Residue replacements in a nanobody against a beetle MADF domain

The surface covered by the binder consists of the target's N-terminal strand, the start of the helix that follows it, and a nearby loop at the end of a later helix. The target is a MADF domain-containing protein from Acanthoscelides obtectus, possibly represented here by a single domain, and the binder is a 125-residue nanobody. All structures and binding outcomes described here are computed predictions, not measurements.

Target sequence: MSASIEWTHGAIEKLIDLYRQKPELWDPKDKTYHIKTKKHDAWTNISLDMGIDVDAVKSKITSLLSSYRREKGKMKKSTGTGKGRSK

Starting nanobody sequence: QVQLQESGGGLVQAGGSLRLSCAASGGPVSRYTMGWFRQAPGKEREFVAASTPDGLVLYYADSVRGRFTISRDNAKNTVYLEMNSLKPEDTAVYYCAANNGTGSGPVSPSFYRFWGQGTQVTVSS

Modelled complex:
Amino acid sequence: MSASIEWTHGAIEKLIDLYRQKPELWDPKDKTYHIKTKKHDAWTNISLDMGIDVDAVKSKITSLLSSYRREKGKMKKSTGTGKGRSK
Amino acid sequence: QVQLQESGGGLVQAGGSLRLSCAASGGPVSRYTMGWFRQAPGKEREFVAASTPDGLVLYYADSVRGRFTISRDNAKNTVYLEMNSLKPEDTAVYYCAANNGTGSGPVSPSFYRFWGQGTQVTVSS
């Protein structure tokens, strides 16, 4: 027996907003960035606000970040001037 | 506290469509995770679909994804299950369920504290 989550547009927007509000999860300059209990609390708070379990929240954020990096890479390629740089 | 009553079941030919309603009283559906389950004779109750209280996150059993849609109408205090492309294996009693607390998650029947009495859906070949 298997089930899947359908993330509506509104759910994705809400998740992104909640994640942004928790710099301990993504900003290395945040003073709590290296504190595991603060990160755990942040994920728990997002989970409670979304009404879905923590593992599903983390999985979706990972997927969104991967998609963002892909799209940013495409824009970097499309706006590249043909200077031929590849690092 | 919250009481749930399903309606809209019946007999339909394979390939057809049906919309189930779950009317709630004693509490607003907007505060509950709402789920649909079904039980065919001789089988365990099976997860079908669920919706978080705000309606933004939806869960579907893989067997119904793409064919069934859960939705809410908070003004009517009602949750729906729209069923399209019905198959004989969709034949079952369909139950609406609700929970407003923590637990094992929306896919598990043990998560839900409040249950309706069920409505029969029969899909003929």

Numbering is sequential along each chain and follows no antibody scheme. In the starting model, the nanobody's CDR2 and adjoining framework run alongside the target's strand, with backbone hydrogen bonds from binder L56, L58, Y60 and D62 to target T8, E6, S4 and S2, respectively. Each step makes replacements in the incumbent, the best design so far, and is compared with it.

The first step is V57I in CDR2, where valine packs against target W7 and I52. Predicted binding is essentially unchanged, and the starting design remains the incumbent. Isoleucine adds a carbon while keeping the branched, nonpolar character, but the variant has no reliable pose to show where that carbon goes.

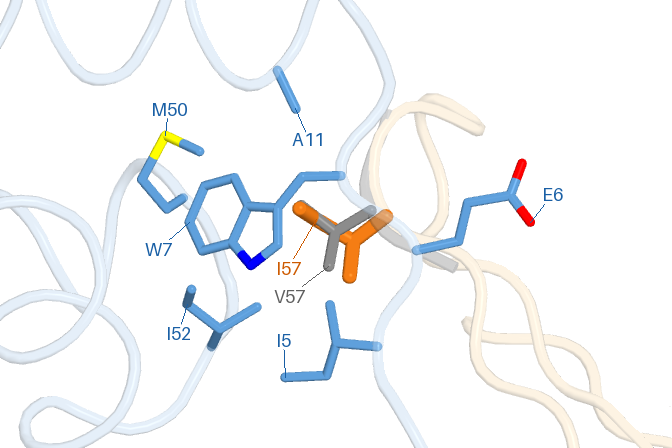
V57I near target W7, A11 and I52, with the old side chain gray, the new one orange and target residues blue. These views use one predicted model apiece and draw its polar contacts as dashes; the text follows the consensus of the predictions, so the two can differ.

Step 2 combines L56W+L58E in CDR2. Binder L56 hydrogen-bonds through its backbone to target T8 and packs against G10, A11 and K14, while L58 pairs with the E6 backbone. The variant underperforms in silico and is dropped. Its placement is uncertain. Tryptophan may crowd the helix, and glutamate may be repelled by target E6, but the effects cannot be separated.

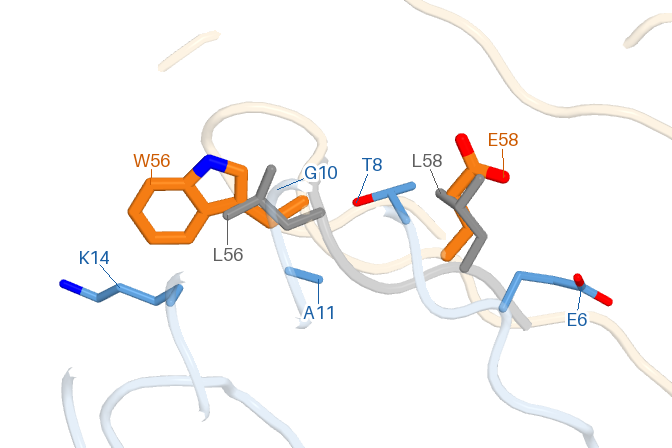
L56W+L58E with target E6, T8, G10, A11 and K14.

Step 3 tests L56F alone, replacing the leucine that rests on target G10, A11 and K14. This is predicted to impair binding and is not kept. No dependable pose emerges. Since phenylalanine is also hydrophobic, the likely problem is shape: a rigid ring may fit poorly so close to the helix backbone.

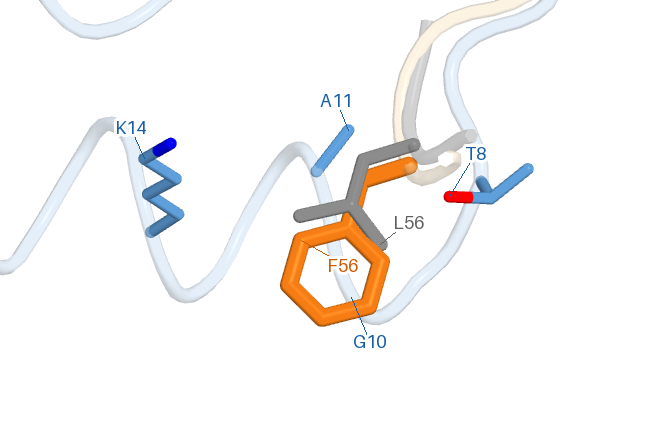
L56F beside target T8, G10, A11 and K14.

Step 4 pairs G55Q+L58E in CDR2, where G55 has no persistent target contact and L58 bonds to the backbone of target E6. The pair is predicted to destabilize the complex and is discarded. The model leaves the binding geometry unresolved. Losing glycine could strain the CDR2 turn, and charge repulsion at position 58 is again possible.

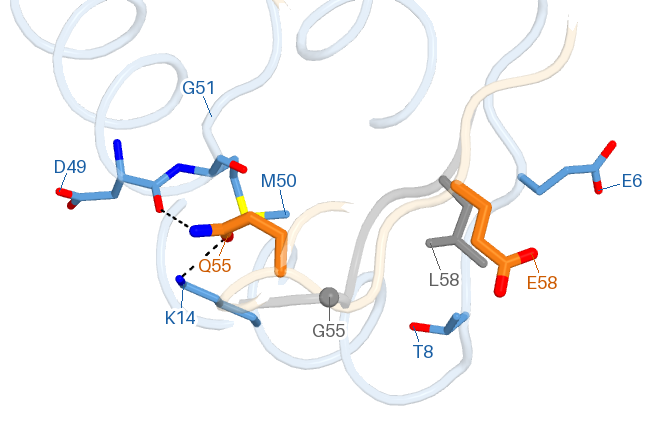
G55Q+L58E with target E6, T8, K14 and G51.

In step 5, L56Y+V57I alters both the leucine against target G10, A11 and K14 and the valine against W7 and I52. The incumbent outperforms this variant in silico and stays. New contacts cannot be assigned with confidence. Because V57I alone is neutral, suspicion falls on tyrosine, another aromatic ring at position 56.

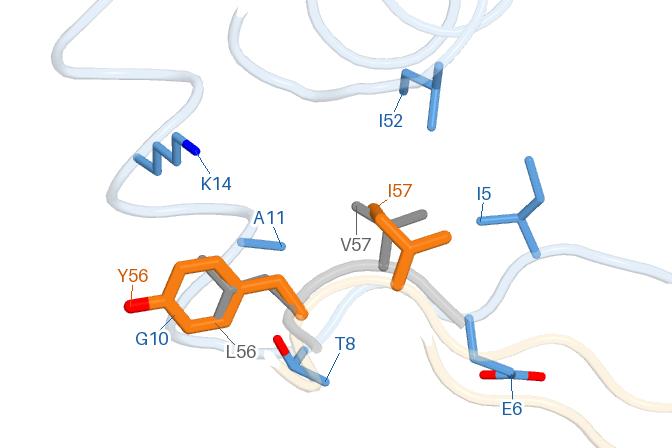
L56Y+V57I near target T8, G10, A11, K14 and I52.

Step 6 introduces T52P in CDR2, where threonine packs against G51 of the target's loop. Proline is predicted to impair binding, so threonine stays. The variant is not placed reliably. Proline removes a hydroxyl and a backbone NH and restricts the chain, any of which could distort CDR2.

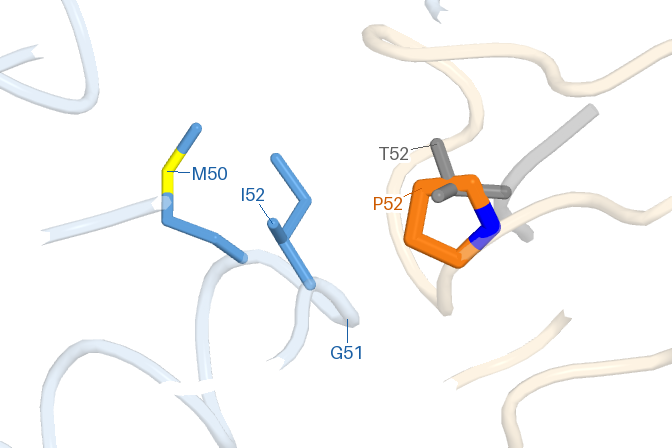
T52P opposite target M50, G51 and I52.

Step 7 makes L58M, at a leucine whose only steady contact is its backbone bond to target E6. The replacement is predicted to improve binding and gives a new incumbent. Methionine retains that bond and also packs against E6. Its long, flexible side chain probably lies along the nonpolar part of the glutamate, adding contact without adding charge.

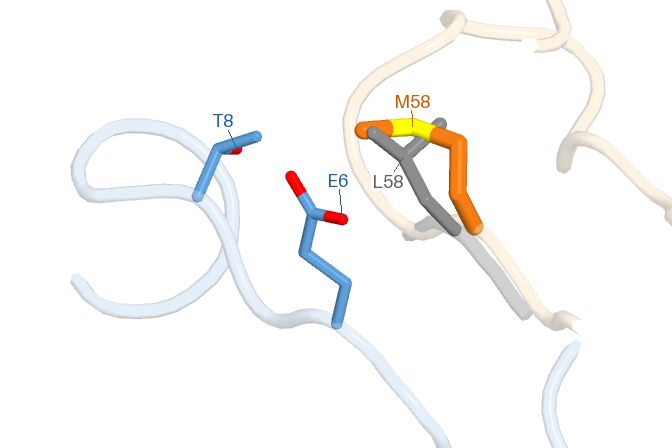
L58M alongside target E6 and T8.

Step 8 joins D54E+G105N. D54 in CDR2 forms a salt bridge with target K14, whereas G105 in CDR3 has no regular partner on the target. The variant outperforms the incumbent in silico, and both replacements are carried forward. Neither new residue makes a steady contact, and the salt bridge is lost. Elsewhere, binder M58 gains packing against target T8, and binder T102 against G51. A small shift of the loops may be responsible, but neither replacement can be credited alone.

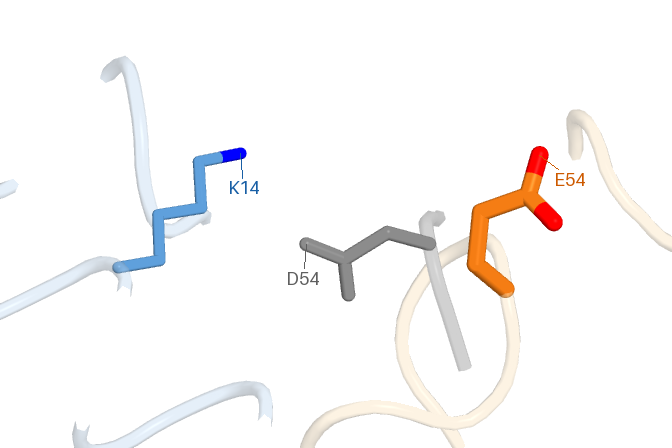
D54E and target K14.

Step 9 examines L56I. The leucine now packs against target A11 and still bonds to T8 through its backbone. This replacement is predicted to impair binding severely and is rejected. No trustworthy pose results. Isoleucine matches leucine in size but branches nearer the backbone, where it may disturb the fit against the helix or the pairing with T8.

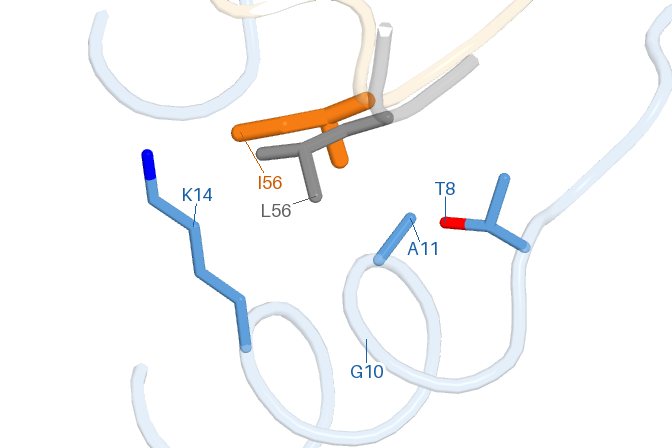
L56I with target T8, G10, A11 and K14.

Step 10 moves to CDR3 with G103E, at a glycine that only grazes target G51. The variant performs on a par with the incumbent in silico and is not adopted. Glutamate packs against target L48, but a charged side chain on a nonpolar one may gain too little to matter.

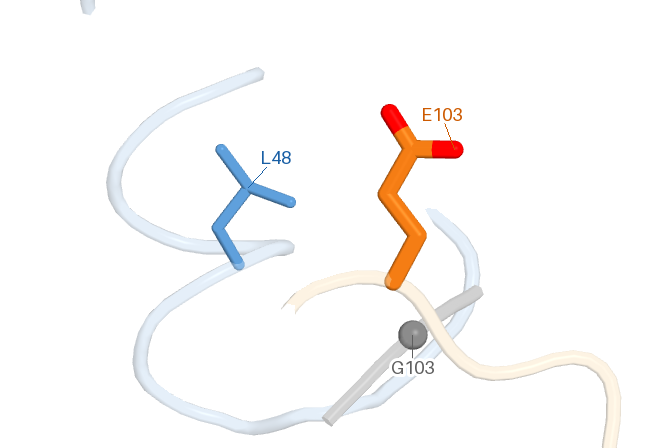
G103E next to target L48.

Step 11 combines L56I+M58L. Binder L56 contacts target T8 and A11, while M58 bonds to the E6 backbone and packs against E6 and T8. The variant underperforms by a wide margin in silico and is set aside. Its pose is indeterminate. L56I alone could account for the loss, although restoring leucine at position 58 also reverses an earlier gain.

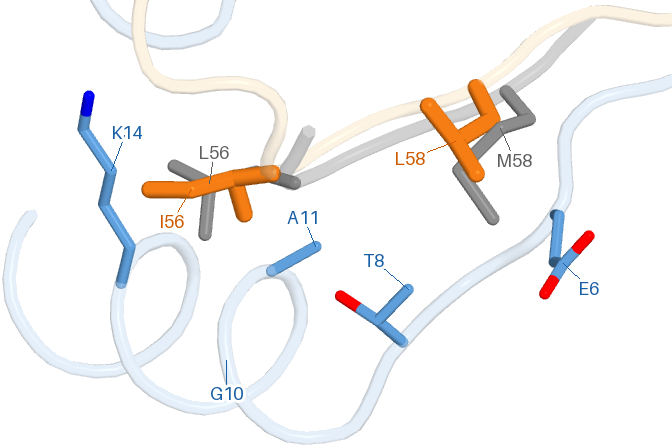
L56I+M58L with target E6, T8, G10, A11 and K14.

Step 12 makes T102A in CDR3, where threonine hydrogen-bonds to the backbone of target L48 and packs against G51. The predicted stability of the complex hardly changes, and the incumbent stands. Alanine keeps the G51 contact but loses the hydrogen bond, suggesting that this bond contributes little.

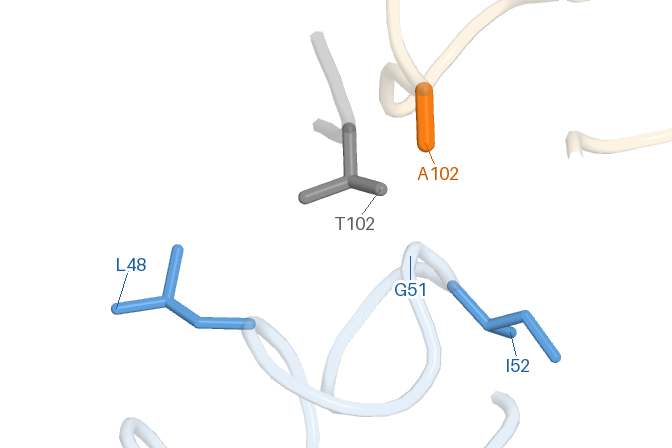
T102A near target L48, G51 and I52.

Step 13 applies G103T to the CDR3 glycine that lightly touches target G51. It neither outperforms nor underperforms in silico, so glycine stays. Threonine only brushes target D53. Together with G103E, this suggests a peripheral position with room for a side chain but little to gain.

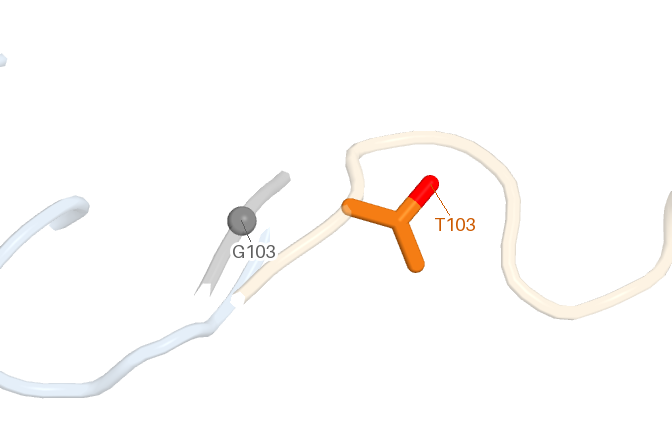
G103T, with no target residue close enough to be drawn.

In step 14, L56N+M58N replaces the leucine on target A11 and the methionine on E6 and T8, both also paired with the target's backbone. The combination is predicted to destabilize the complex greatly and is abandoned. The model finds no convincing arrangement. Short, polar asparagines probably give up nonpolar packing and may compete for backbone hydrogen bonds, though each one's share is unknown.

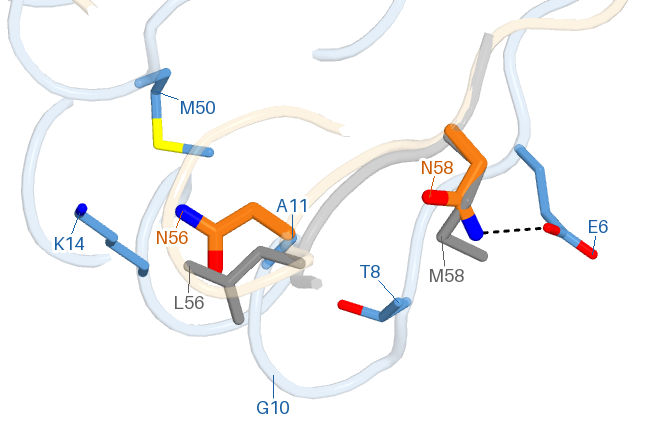
L56N+M58N with target E6, T8, G10, A11 and K14.

Step 15 tests Y59L in CDR2, where tyrosine packs against target I5. Leucine is predicted to stabilize the complex, and the variant becomes the incumbent. The I5 contact persists, and binder S104 in CDR3 gains a backbone hydrogen bond with target D53. Framework residues E46 and F47 lose their packing against target M1 and A3, respectively. The smaller side chain may let CDR3 settle closer to the target's loop.

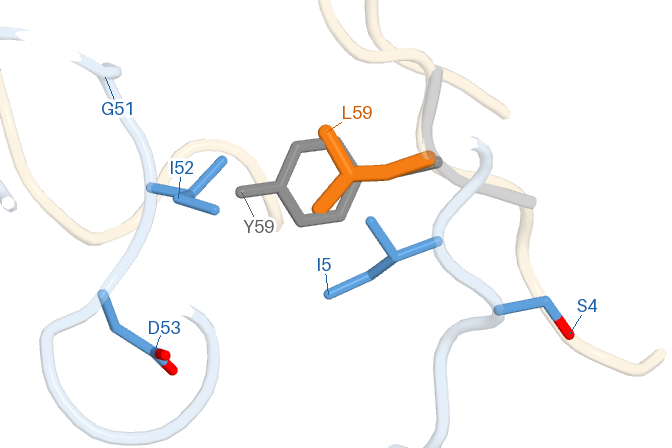
Y59L among target S4, I5, G51, I52 and D53.

Step 16 pairs V57N+G103L. The valine packs against target W7, and the glycine has marginal contact with L48, G51 and I52. The variant is predicted to impair binding and is not retained. Asparagine packs against target I5, W7 and I52 and hydrogen-bonds to the E6 backbone, while leucine merely skims G51 and I52. The bond between binder S104 and target D53 disappears. That loss, or the burial of a polar amide among nonpolar residues, may outweigh the added contacts.

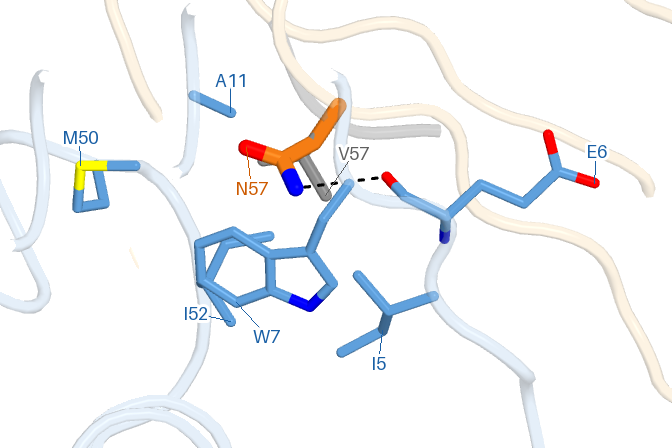
V57N among target I5, E6, W7 and I52.

Step 17 introduces V57Y+T102D, at the valine against target W7 and the threonine that now sits at the fringe of L48 and D49. The complex is predicted to be strongly destabilized, leaving the incumbent in place. No pose is well supported. Tyrosine may be too large for the space beside W7, and aspartate may be repelled by target D49. Either could dominate.

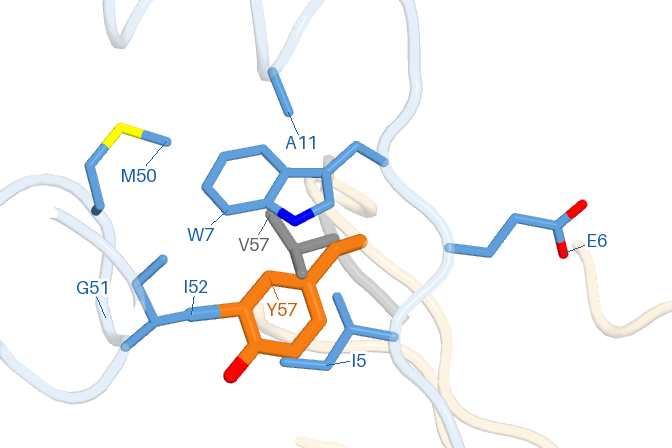
V57Y with target I5, W7, A11 and I52.

Step 18 combines V57I+T102L, again starting from the valine on target W7 and the threonine in faint contact with L48 and D49. The pair is predicted to improve binding, and both replacements are kept. Isoleucine packs against target W7, A11 and I52, whereas leucine only grazes L48. Binder S104 gains a hydrogen bond to target S47 and packing against S47 and I52, while M58 loses its T8 contact. Fuller nonpolar packing at position 57 is a plausible cause. However, V57I alone is neutral in the starting design, so the gain may depend on T102L or on earlier replacements.

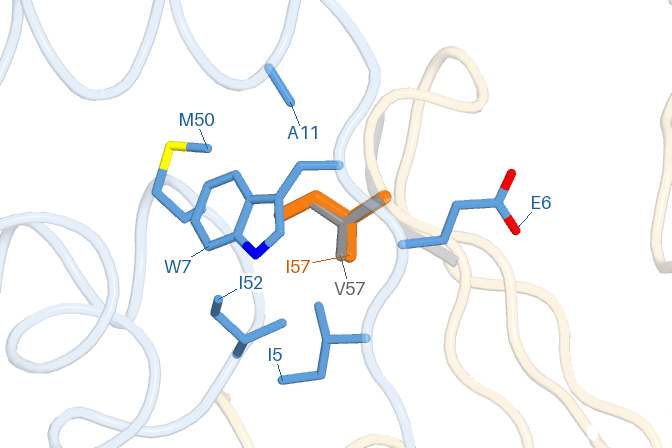
V57I against target W7, A11 and I52.

The best design overall carries D54E+V57I+L58M+Y59L+T102L+G105N. It far outperforms the starting nanobody in silico, and its interface is predicted with confidence.

Final nanobody sequence: QVQLQESGGGLVQAGGSLRLSCAASGGPVSRYTMGWFRQAPGKEREFVAASTPEGLIMLYADSVRGRFTISRDNAKNTVYLEMNSLKPEDTAVYYCAANNGLGSNPVSPSFYRFWGQGTQVTVSS

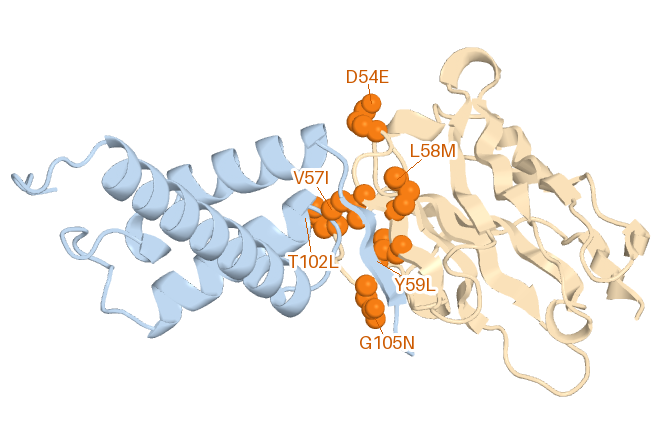
The whole final complex, with the target pale blue, the binder pale orange and side chains that differ from the start as orange spheres.

For this target, the predictions favor a binder that pairs with the N-terminal strand and covers the neighboring nonpolar surface. Binder positions 56, 58 and 60 supply backbone hydrogen bonds to target T8, E6 and S4, supported by framework F47, D62 and R65 near the target's N terminus. Leucine at 56, against target G10 and A11, is favored over every alternative tried. The preferred neighbors are isoleucine at 57 among target W7, A11 and I52, flexible methionine at 58 along E6, and leucine at 59 against I5 and I52.

At the target's loop, the models favor keeping binder T52 against G51 and a CDR3 that brings S104 to S47, I52 and D53. Binder positions 102 and 103 appear more tolerant, and the salt bridge to target K14 seems dispensable. The predictions argue against phenylalanine or isoleucine at 56 and proline at 52. With less certainty, because they appear only in combinations, they also disfavor tryptophan or tyrosine at 56, glutamine at 55, tyrosine at 57, asparagine at 56 through 58, and acidic residues at 58 or 102, near the target's own acidic side chains.